Side-chain replacements in a nanobody modelled against arginyl-tRNA synthetase

A tyrosine set between lysines on a β-strand was the most distinctive residue of the site, which also took in a neighbouring helix. The target was an arginyl-tRNA synthetase sequence from Bacteroidota, possibly a single domain of the enzyme. All structures and outcomes were computed rather than measured, with each replacement judged by how a predictive model rated the interface.

Target sequence: MLLNISYNDIKQKKEIDKLVGKPFSIKERLKMGGIGSEKLIISSASVNIRNLLLLDNNINKCNIELRPKGIIVFFRSLLETYGLIIPYFKLKIYKGKAEEYSIYKDSFYIKVLADKKSIHKFFKKIIKNRLENILPSIDE

Starting nanobody: QVQLVESGGGLVQAGGSLRLSCAASGFRLSLGLTAWYRQAPGKEREWVAAIVIFLDVIKYADSVKGRFTISRDNAKNTVYLQMNSLKPEDTAVYYCYVDAINNYWGQGTQVTVSA

Modelled complex:
Amino acid sequence: MLLNISYNDIKQKKEIDKLVGKPFSIKERLKMGGIGSEKLIISSASVNIRNLLLLDNNINKCNIELRPKGIIVFFRSLLETYGLIIPYFKLKIYKGKAEEYSIYKDSFYIKVLADKKSIHKFFKKIIKNRLENILPSIDE
Amino acid sequence: QVQLVESGGGLVQAGGSLRLSCAASGFRLSLGLTAWYRQAPGKEREWVAAIVIFLDVIKYADSVKGRFTISRDNAKNTVYLQMNSLKPEDTAVYYCYVDAINNYWGQGTQVTVSA
Repeated sequence: MLLNISYNDIKQKKEIDKLVGKPFSIKERLKMGGIGSEKLIISSASVNIRNLLLLDNNINKCNIELRPKGIIVFFRSLLETYGLIIPYFKLKIYKGKAEEYSIYKDSFYIKVLADKKSIHKFFKKIIKNRLENILPSIDE
Repeated sequence: QVQLVESGGGLVQAGGSLRLSCAASGFRLSLGLTAWYRQAPGKEREWVAAIVIFLDVIKYADSVKGRFTISRDNAKNTVYLQMNSLKPEDTAVYYCYVDAINNYWGQGTQVTVSA
């Protein structure tokens, strides 16, 4: 689900929390060594995300937040913040080209440069948290 | 088109060992997530182990931790499940799963552990 999250909409926050869980507590964030990525450079994106990025004169950066049941990929467009809300059972991560990781949710995708050890470590953290959840059955 | 072929199942006595193989075509396993699931008669399919080769991440279900080992051979595009200290409750059809653009399942291989 791709949402404009620039505004403090209580209904939207509840919907996000339902999909990916509530934000981690301060204690949990410390245990995990943080829950947010550094700024990531977007190398490619699906058309709906690319169209938003083009409006902002190619800033082409995102951040990832960990949630108990998924992730949120944030990017900006025209002073607004958009989030791609990805529950773990919908999350797919590939290695694409050398030094590139791909994040998929159904037909939505964002590909980022993975040219730093710190980015590799953050993606390991995503996968480890995904694997701590029950993988969906074929019916989901 | 992705195809997955499991092999290495069979009948073994409790305490024995088997090694399962999942050979893939149409997708390089080093680029994604590969997992083993199992399904006993009358039960839901349950996750057993997973590997994400390009991140060097391996995870096991608690029920098999210490007894099962997932590994790979990238040249053969194959993932293995080494099953040691087998118990009757490990009896199931074991499925290979690949998380590509679509979700892909093998046809399964039967593992039967006799008391």

Residues were numbered sequentially along each chain, not by an antibody scheme. In the starting model, the nanobody's CDR1 and CDR3 loops met the target strand around Tyr94, from Lys92 to Lys95, while CDR2 reached the target helix around Ile127 and Leu131. Each round was compared with the working design, the best obtained up to that point.

Round 1. L31G removed a CDR1 side chain that lay against target Lys95, with which the residue also shared a backbone hydrogen bond. Predicted binding was essentially unchanged, and the starting design was retained. Glycine kept the hydrogen bond but lost the packing, and contacts with target Tyr94 and Tyr101 lapsed elsewhere. The leucine side chain therefore appeared dispensable.

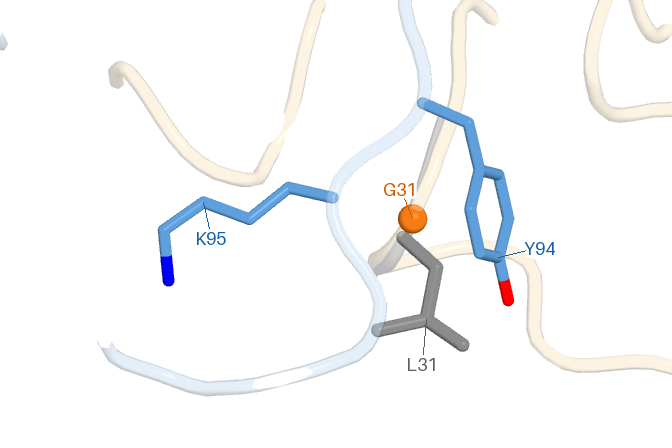
L31G beside target Tyr94 and Lys95, with the old side chain in gray, the new one in orange and target residues in blue. Throughout, dashed lines are the polar contacts of just the one model drawn; a bond that most other predictions lack is treated as absent in the text.

Round 2. L31R put a long, positively charged side chain in place of the same leucine, against target Lys95. The variant outperformed the start in silico and became the working design. Arg31 made the same backbone bond and packing as leucine, so the contacts did not explain the gain.

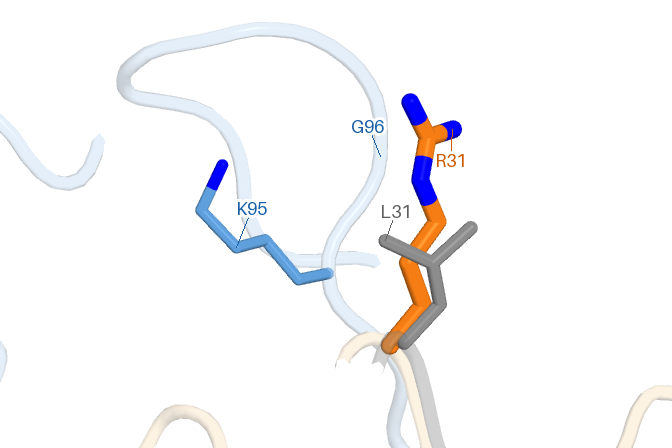
L31R with target Lys95 and Gly96.

Round 3. K59V shortened a CDR2 lysine that rested on target Leu131 and formed a salt bridge with target Glu132. Predicted binding was reduced, and the replacement was dropped. Valine still met Leu131 but could not pair with the glutamate, which was the likely cost. A hydrogen bond from nanobody Asn103 to target Glu140 also disappeared.

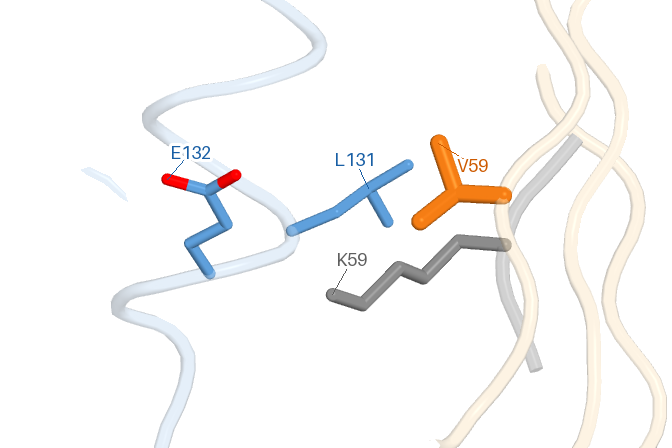
K59V with target Leu131 and Glu132.

Round 4. A100K lengthened a CDR3 alanine that only grazed target Lys92. The variant performed about as well as the working design in silico and was not adopted. Lys100 had a backbone hydrogen bond with target Lys92, while the Asn103 bond to target Glu140 was again lost. Losing that bond thus seemed a minor factor in round 3.

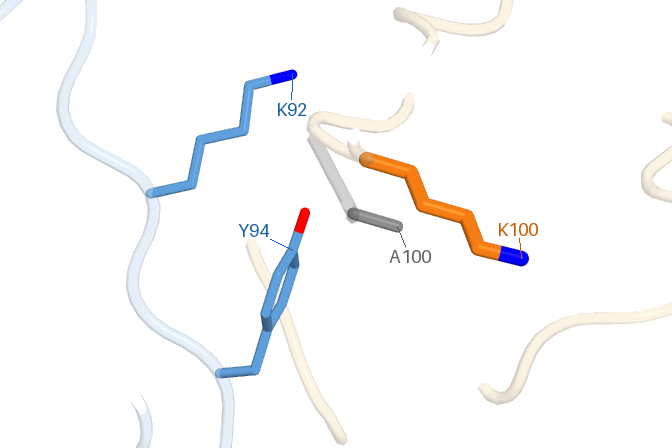
A100K with target Lys92 and Tyr94.

Round 5. L33M, V57L and A100K were combined. In CDR1, Leu33 had brushed target Arg130 and Leu131; in CDR2, Val57 had sat against target Lys124, Ile127 and Lys128; Ala100 had grazed target Lys92. The combination was a poorer predicted binder and was discarded. Met33 reached target Leu131 and Leu135, Lys100 met target Tyr94, and Leu57 shifted to target Lys128 and Leu131. Nanobody Phe54 traded target Tyr94 for Ile127, and nanobody Leu55 left target Tyr101 and Phe123. This round alone could not assign the loss to any replacement.

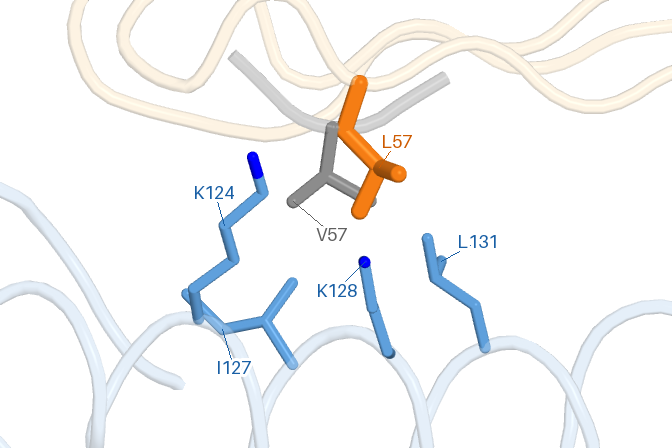
V57L with target Lys124, Ile127, Lys128 and Leu131.

Round 6. V57L was tested alone, enlarging the valine that lay on target Lys124, Ile127 and Lys128. It underperformed in silico and was not kept. Leucine held the same helix contacts, but nanobody Leu55 again left target Tyr101 and Phe123, Phe54 gained target Ile127, and Arg31 approached the like-charged target Lys97. In this background, the extra bulk may have unsettled the fit of the neighbouring loops.

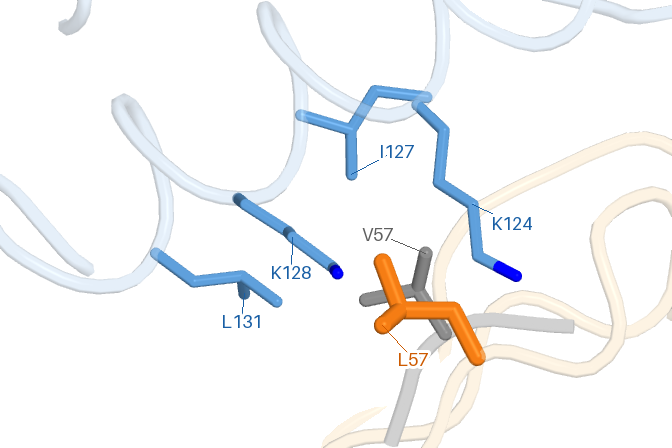
V57L against target Lys124, Ile127, Lys128 and Leu131.

Round 7. F54W, K59F and D99E were introduced together. In CDR2, Phe54 had contacted target Ile93, Tyr94, Lys95 and Tyr101, and Lys59 had engaged target Leu131 and Glu132. In CDR3, Asp99 had formed salt bridges with target Lys92 and Arg130. Predicted binding was sharply reduced, and the set was rejected. No reliable complex emerged, so new contacts could not be read. An oversized ring at 54 and the missing charge at 59 were both plausible causes.

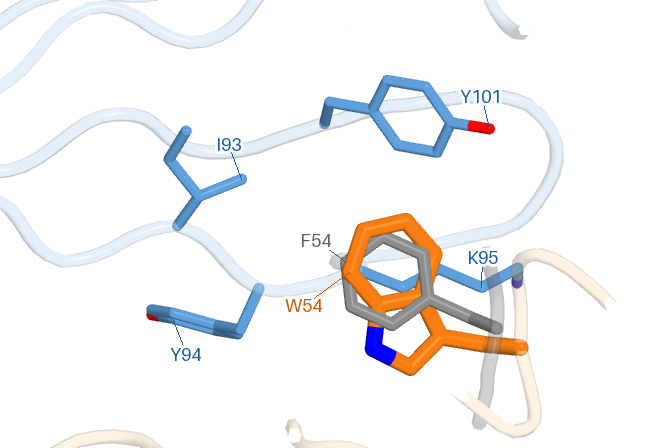
F54W with target Ile93, Tyr94, Lys95 and Tyr101.

Round 8. R28I replaced a CDR1 arginine with no consistent target contact, and V57L again enlarged the valine on the target helix. The pair was expected to reduce affinity and was set aside. Ile28 stayed clear of the target, and Leu57 kept the valine's partners. Nanobody Leu55 once more lost target Tyr101 and Phe123, so V57L probably sufficed to explain the result.

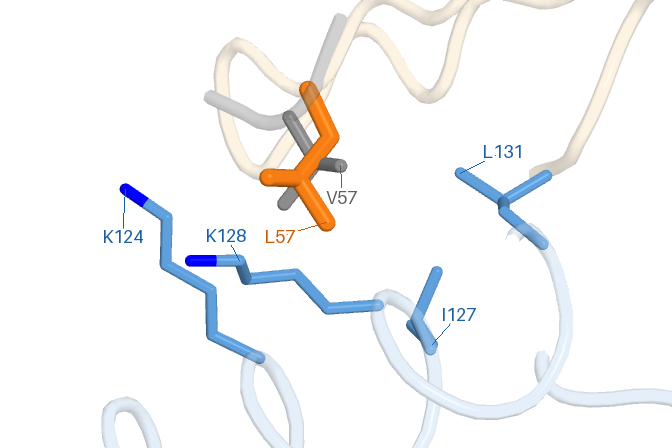
V57L beside target Lys124, Ile127, Lys128 and Leu131.

Round 9. F54H changed the phenylalanine lying against target Ile93 to Lys95 and Tyr101, and N102D changed a CDR3 asparagine in marginal contact with target Lys92. This was a much poorer predicted binder and went no further. The model could not place it with confidence. A smaller, polar ring may have suited this largely nonpolar patch badly, but neither replacement of Phe54 was tested alone.

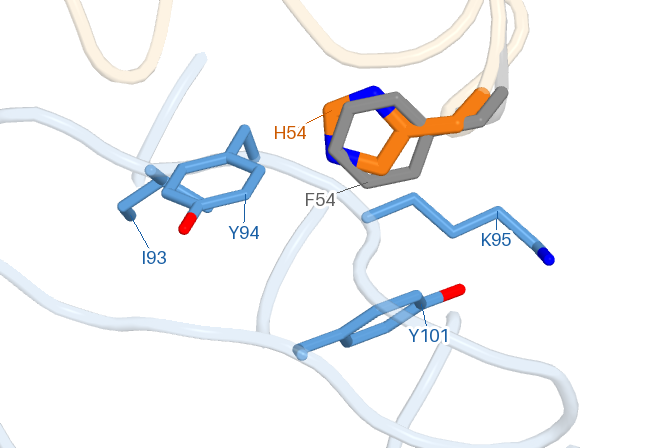
F54H with target Ile93, Tyr94, Lys95 and Tyr101, the variant being laid onto the earlier design's pose.

Round 10. L33M and A100K were paired, at positions that had lightly touched target Arg130 and Leu131, and target Lys92, respectively. Predicted binding stayed about level, and the working design stood. Met33 remained peripheral, while Lys100 had a backbone bond to target Lys92 and lay against target Tyr94. The comparison pointed to V57L as the liability in round 5.

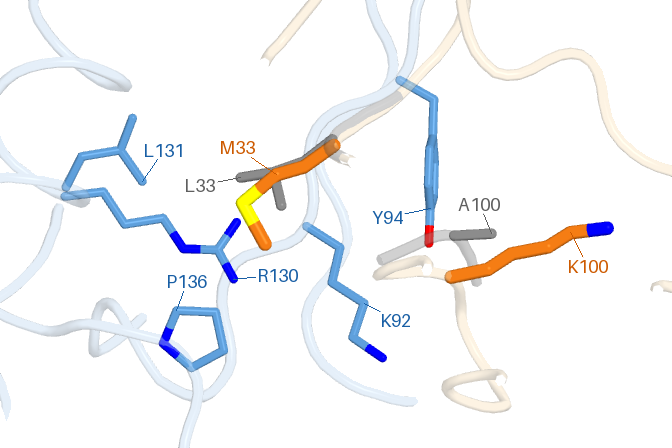
A100K and L33M with target Lys92, Tyr94, Arg130, Leu131 and Pro136.

Round 11. L33M, at the edge of target Arg130 and Leu131, was combined with D99E, which lengthened the acid bridging target Lys92 and Arg130. The variant was a better predicted binder, and both replacements were carried forward. Met33 met target Pro136, and framework Arg45 of the nanobody gained target Ile138. Glu99 kept the salt bridge to Arg130 but only packed against Lys92. The longer side chains may have eased contact with the target's C-terminal tail, although their contributions were not separated.

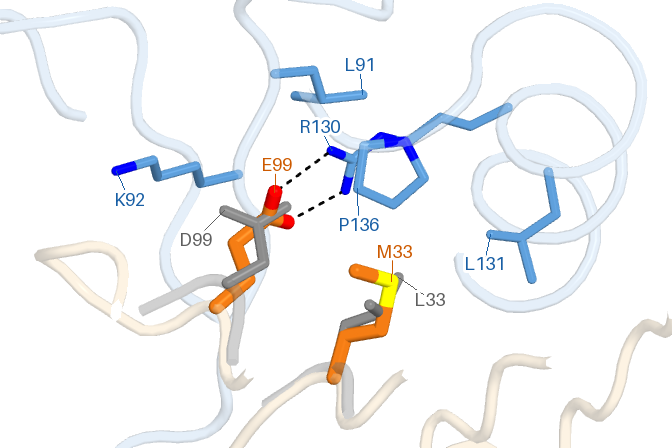
D99E and L33M with target Leu91, Lys92, Arg130, Leu131 and Pro136.

Round 12. L55A truncated a CDR2 leucine nestled among target Tyr101, His120, Phe123, Lys124 and Ile127, while E99T removed the acid that contacted target Lys92 and paired with Arg130. The variant underperformed badly in silico and was rejected. Ala55 only skimmed the helix, and Thr99 made no salt bridge. Either the lost hydrophobic packing or the lost charge could have been responsible.

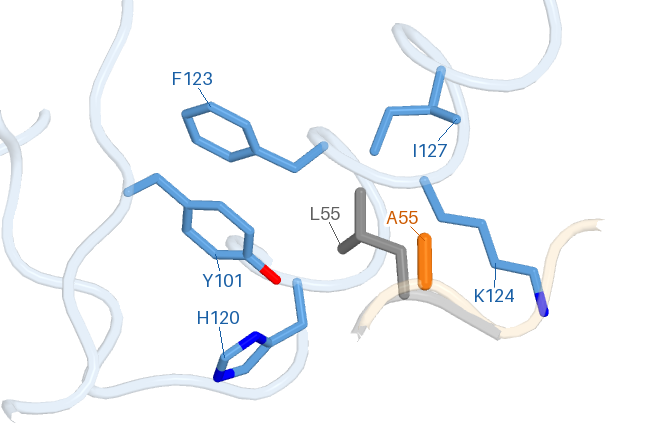
L55A with target Tyr101, His120, Phe123, Lys124 and Ile127.

Round 13. A100K was tried alone in the updated background, where alanine still sat at the margin of target Lys92. Predicted binding was about the same, so alanine was retained. Lys100 had a backbone bond to target Lys92 and lay along target Tyr94, contacts that apparently added little by themselves.

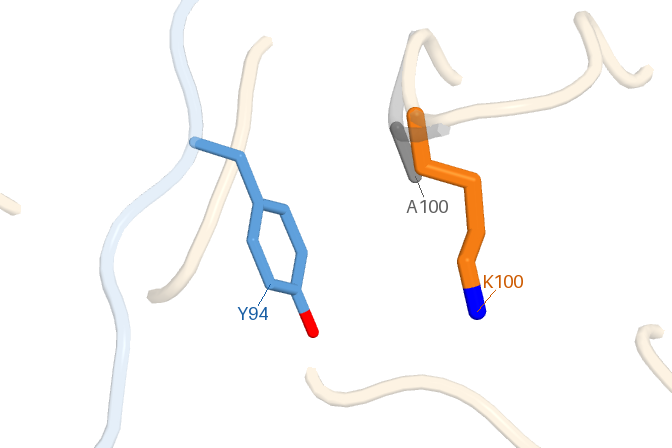
A100K with target Tyr94.

Round 14. V52I enlarged a CDR2 valine resting on target Ile127, D56Q neutralised a CDR2 aspartate at the fringe of target Lys124, and Y97V shrank a CDR3 tyrosine that grazed target Pro136. Together they were expected to reduce affinity, and none was kept. Ile52 and Gln56 reproduced the old contacts, but Val97 had no stable partner, and nanobody Arg45 lost target Ile138. A looser hold on the tail was one possible reason.

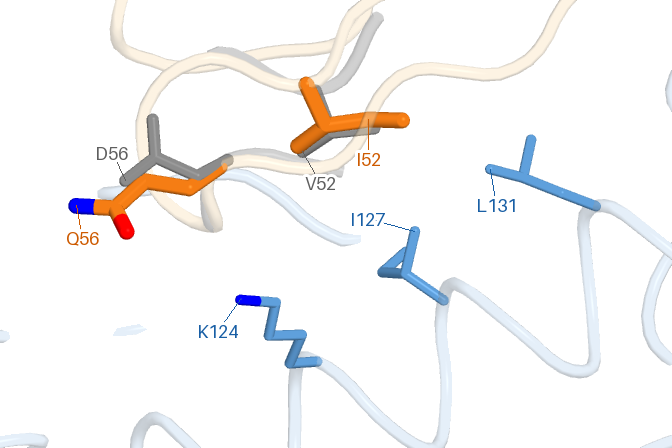
V52I and D56Q with target Lys124, Ile127 and Leu131.

Round 15. R31L restored leucine at the position whose backbone bonded to target Lys95, and L55N put a polar amide in place of the leucine among target Tyr101, Phe123 and Ile127. Predicted binding fell steeply, and the pair was discarded. No dependable binding mode was found. Because Leu31 had supported a complex at the start, asparagine in a nonpolar pocket was the likelier main cause.

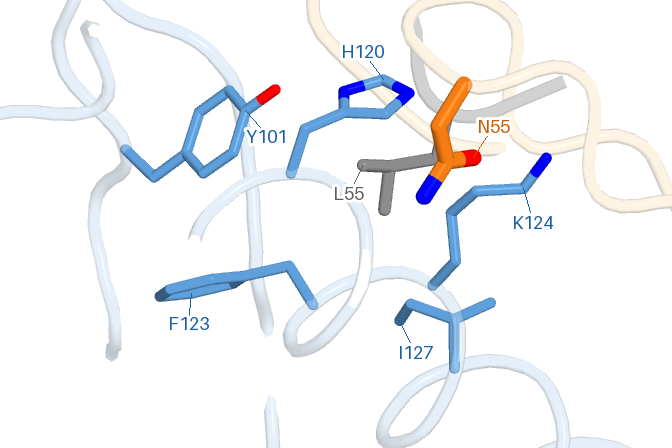
L55N with target Tyr101, His120, Phe123, Lys124 and Ile127, the variant being laid onto the earlier design's pose.

Round 16. S30Y placed an aromatic ring at a CDR1 serine that had no lasting contact with the target. It was expected to enhance affinity and entered the working design. Tyr30 lay against target Lys95. The ring probably covered the aliphatic stretch of that lysine, which serine was too short to reach.

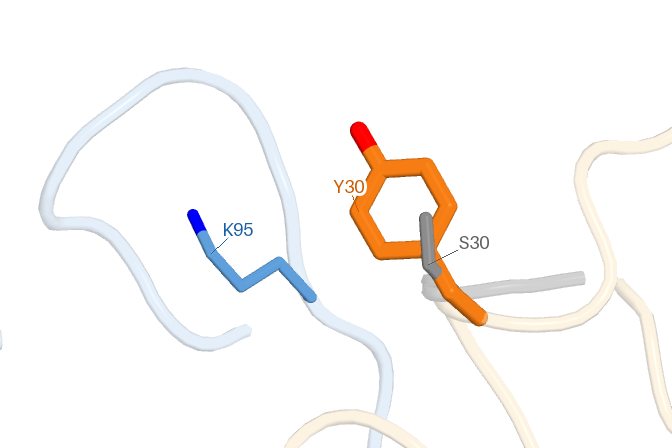
S30Y with target Lys95.

Round 17. E99M and A100I made adjacent CDR3 positions more hydrophobic. Glu99 had contacted target Lys92 and paired with Arg130, and Ala100 had brushed target Lys92 and Tyr94. The result was a far poorer predicted binder and was abandoned. Met99 touched Lys92 and Arg130 without a salt bridge, while Ile100 remained marginal. Taken with round 12, this suggested that position 99 needed its negative charge, though neither round isolated it.

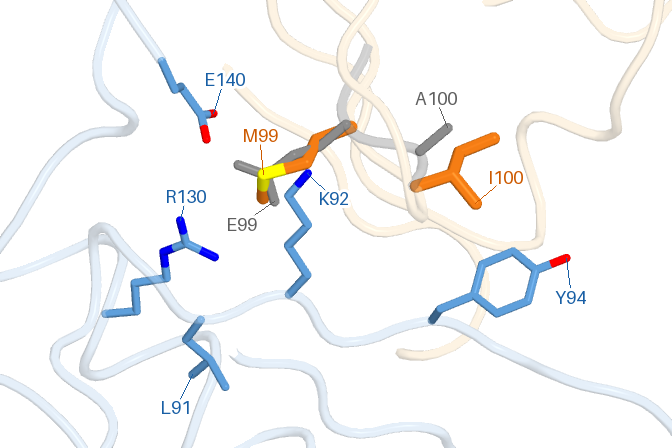
E99M and A100I with target Leu91, Lys92, Tyr94, Arg130 and Glu140.

Round 18. F27Y, V57L and A100K were combined. In CDR1, Phe27 had rested on target Tyr94; Val57 had lain on target Lys124, Ile127 and Lys128; Ala100 had grazed target Lys92 and Tyr94. The variant outperformed the working design in silico and replaced it. Tyr27 stayed on Tyr94, Lys100 lay against target Tyr94 and Tyr104, and Leu57 exchanged Ile127 for target Leu131. Nanobody Arg31, Val52 and Ile101 gained target Lys97, Leu131 and Ser107, respectively, while Phe54 lost target Ile93 and Tyr94, and Leu55 lost target Tyr101. Since V57L alone had been unfavourable and A100K neutral, the gain may have reflected F27Y or a joint repositioning of the loops.

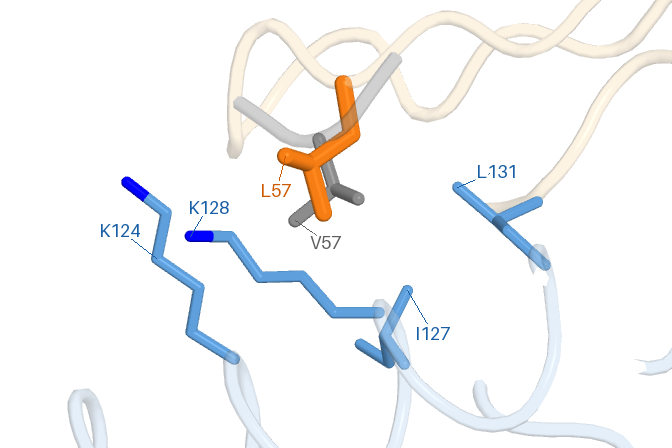
V57L with target helix residues Lys124, Ile127, Lys128 and Leu131.

The round 18 design was the best overall, with a confidently modelled interface and far better predicted binding than the start. It carried F27Y, S30Y, L31R, L33M, V57L, D99E and A100K.

Final nanobody: QVQLVESGGGLVQAGGSLRLSCAASGYRLYRGMTAWYRQAPGKEREWVAAIVIFLDLIKYADSVKGRFTISRDNAKNTVYLQMNSLKPEDTAVYYCYVEKINNYWGQGTQVTVSA

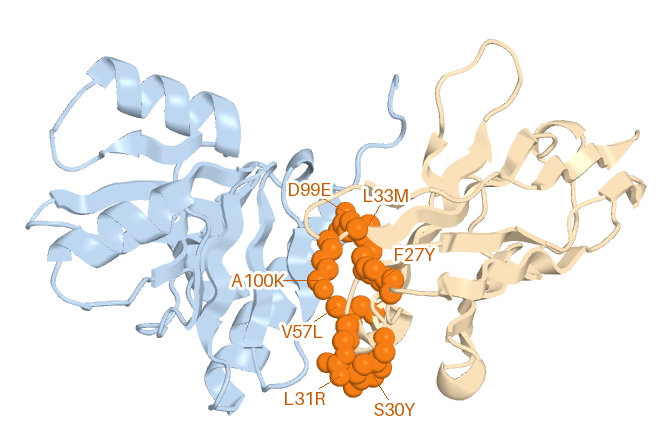
The final complex, with the target in pale blue, the nanobody in pale orange and side chains that differ from the start as orange spheres.

Along the target strand, the predictions favoured a backbone hydrogen bond from nanobody position 31 to target Lys95, with arginine preferred there. They also favoured aromatic residues at 27, beside target Tyr94, and at 30, although Tyr30 was not among the final model's contacts. Across the strand and helix, they favoured nonpolar side chains: Phe54 against target Lys95 and Tyr101, and Val52 and Leu55 around target Ile127. The preferred charges were Lys59 opposite target Glu132 and an acid at 99 opposite target Arg130. Nanobody framework residues Tyr37, Arg45, Trp47 and Trp105 held the target tail from Ile134 to Ile138, but were never varied.

The predictions argued against removing either salt bridge, making position 55 small or polar, or exchanging Phe54 for tryptophan or histidine, although only the evidence for Lys59 came from a lone replacement. Leucine at 57 was disfavoured in the earlier background and appeared in an improved design only alongside other changes.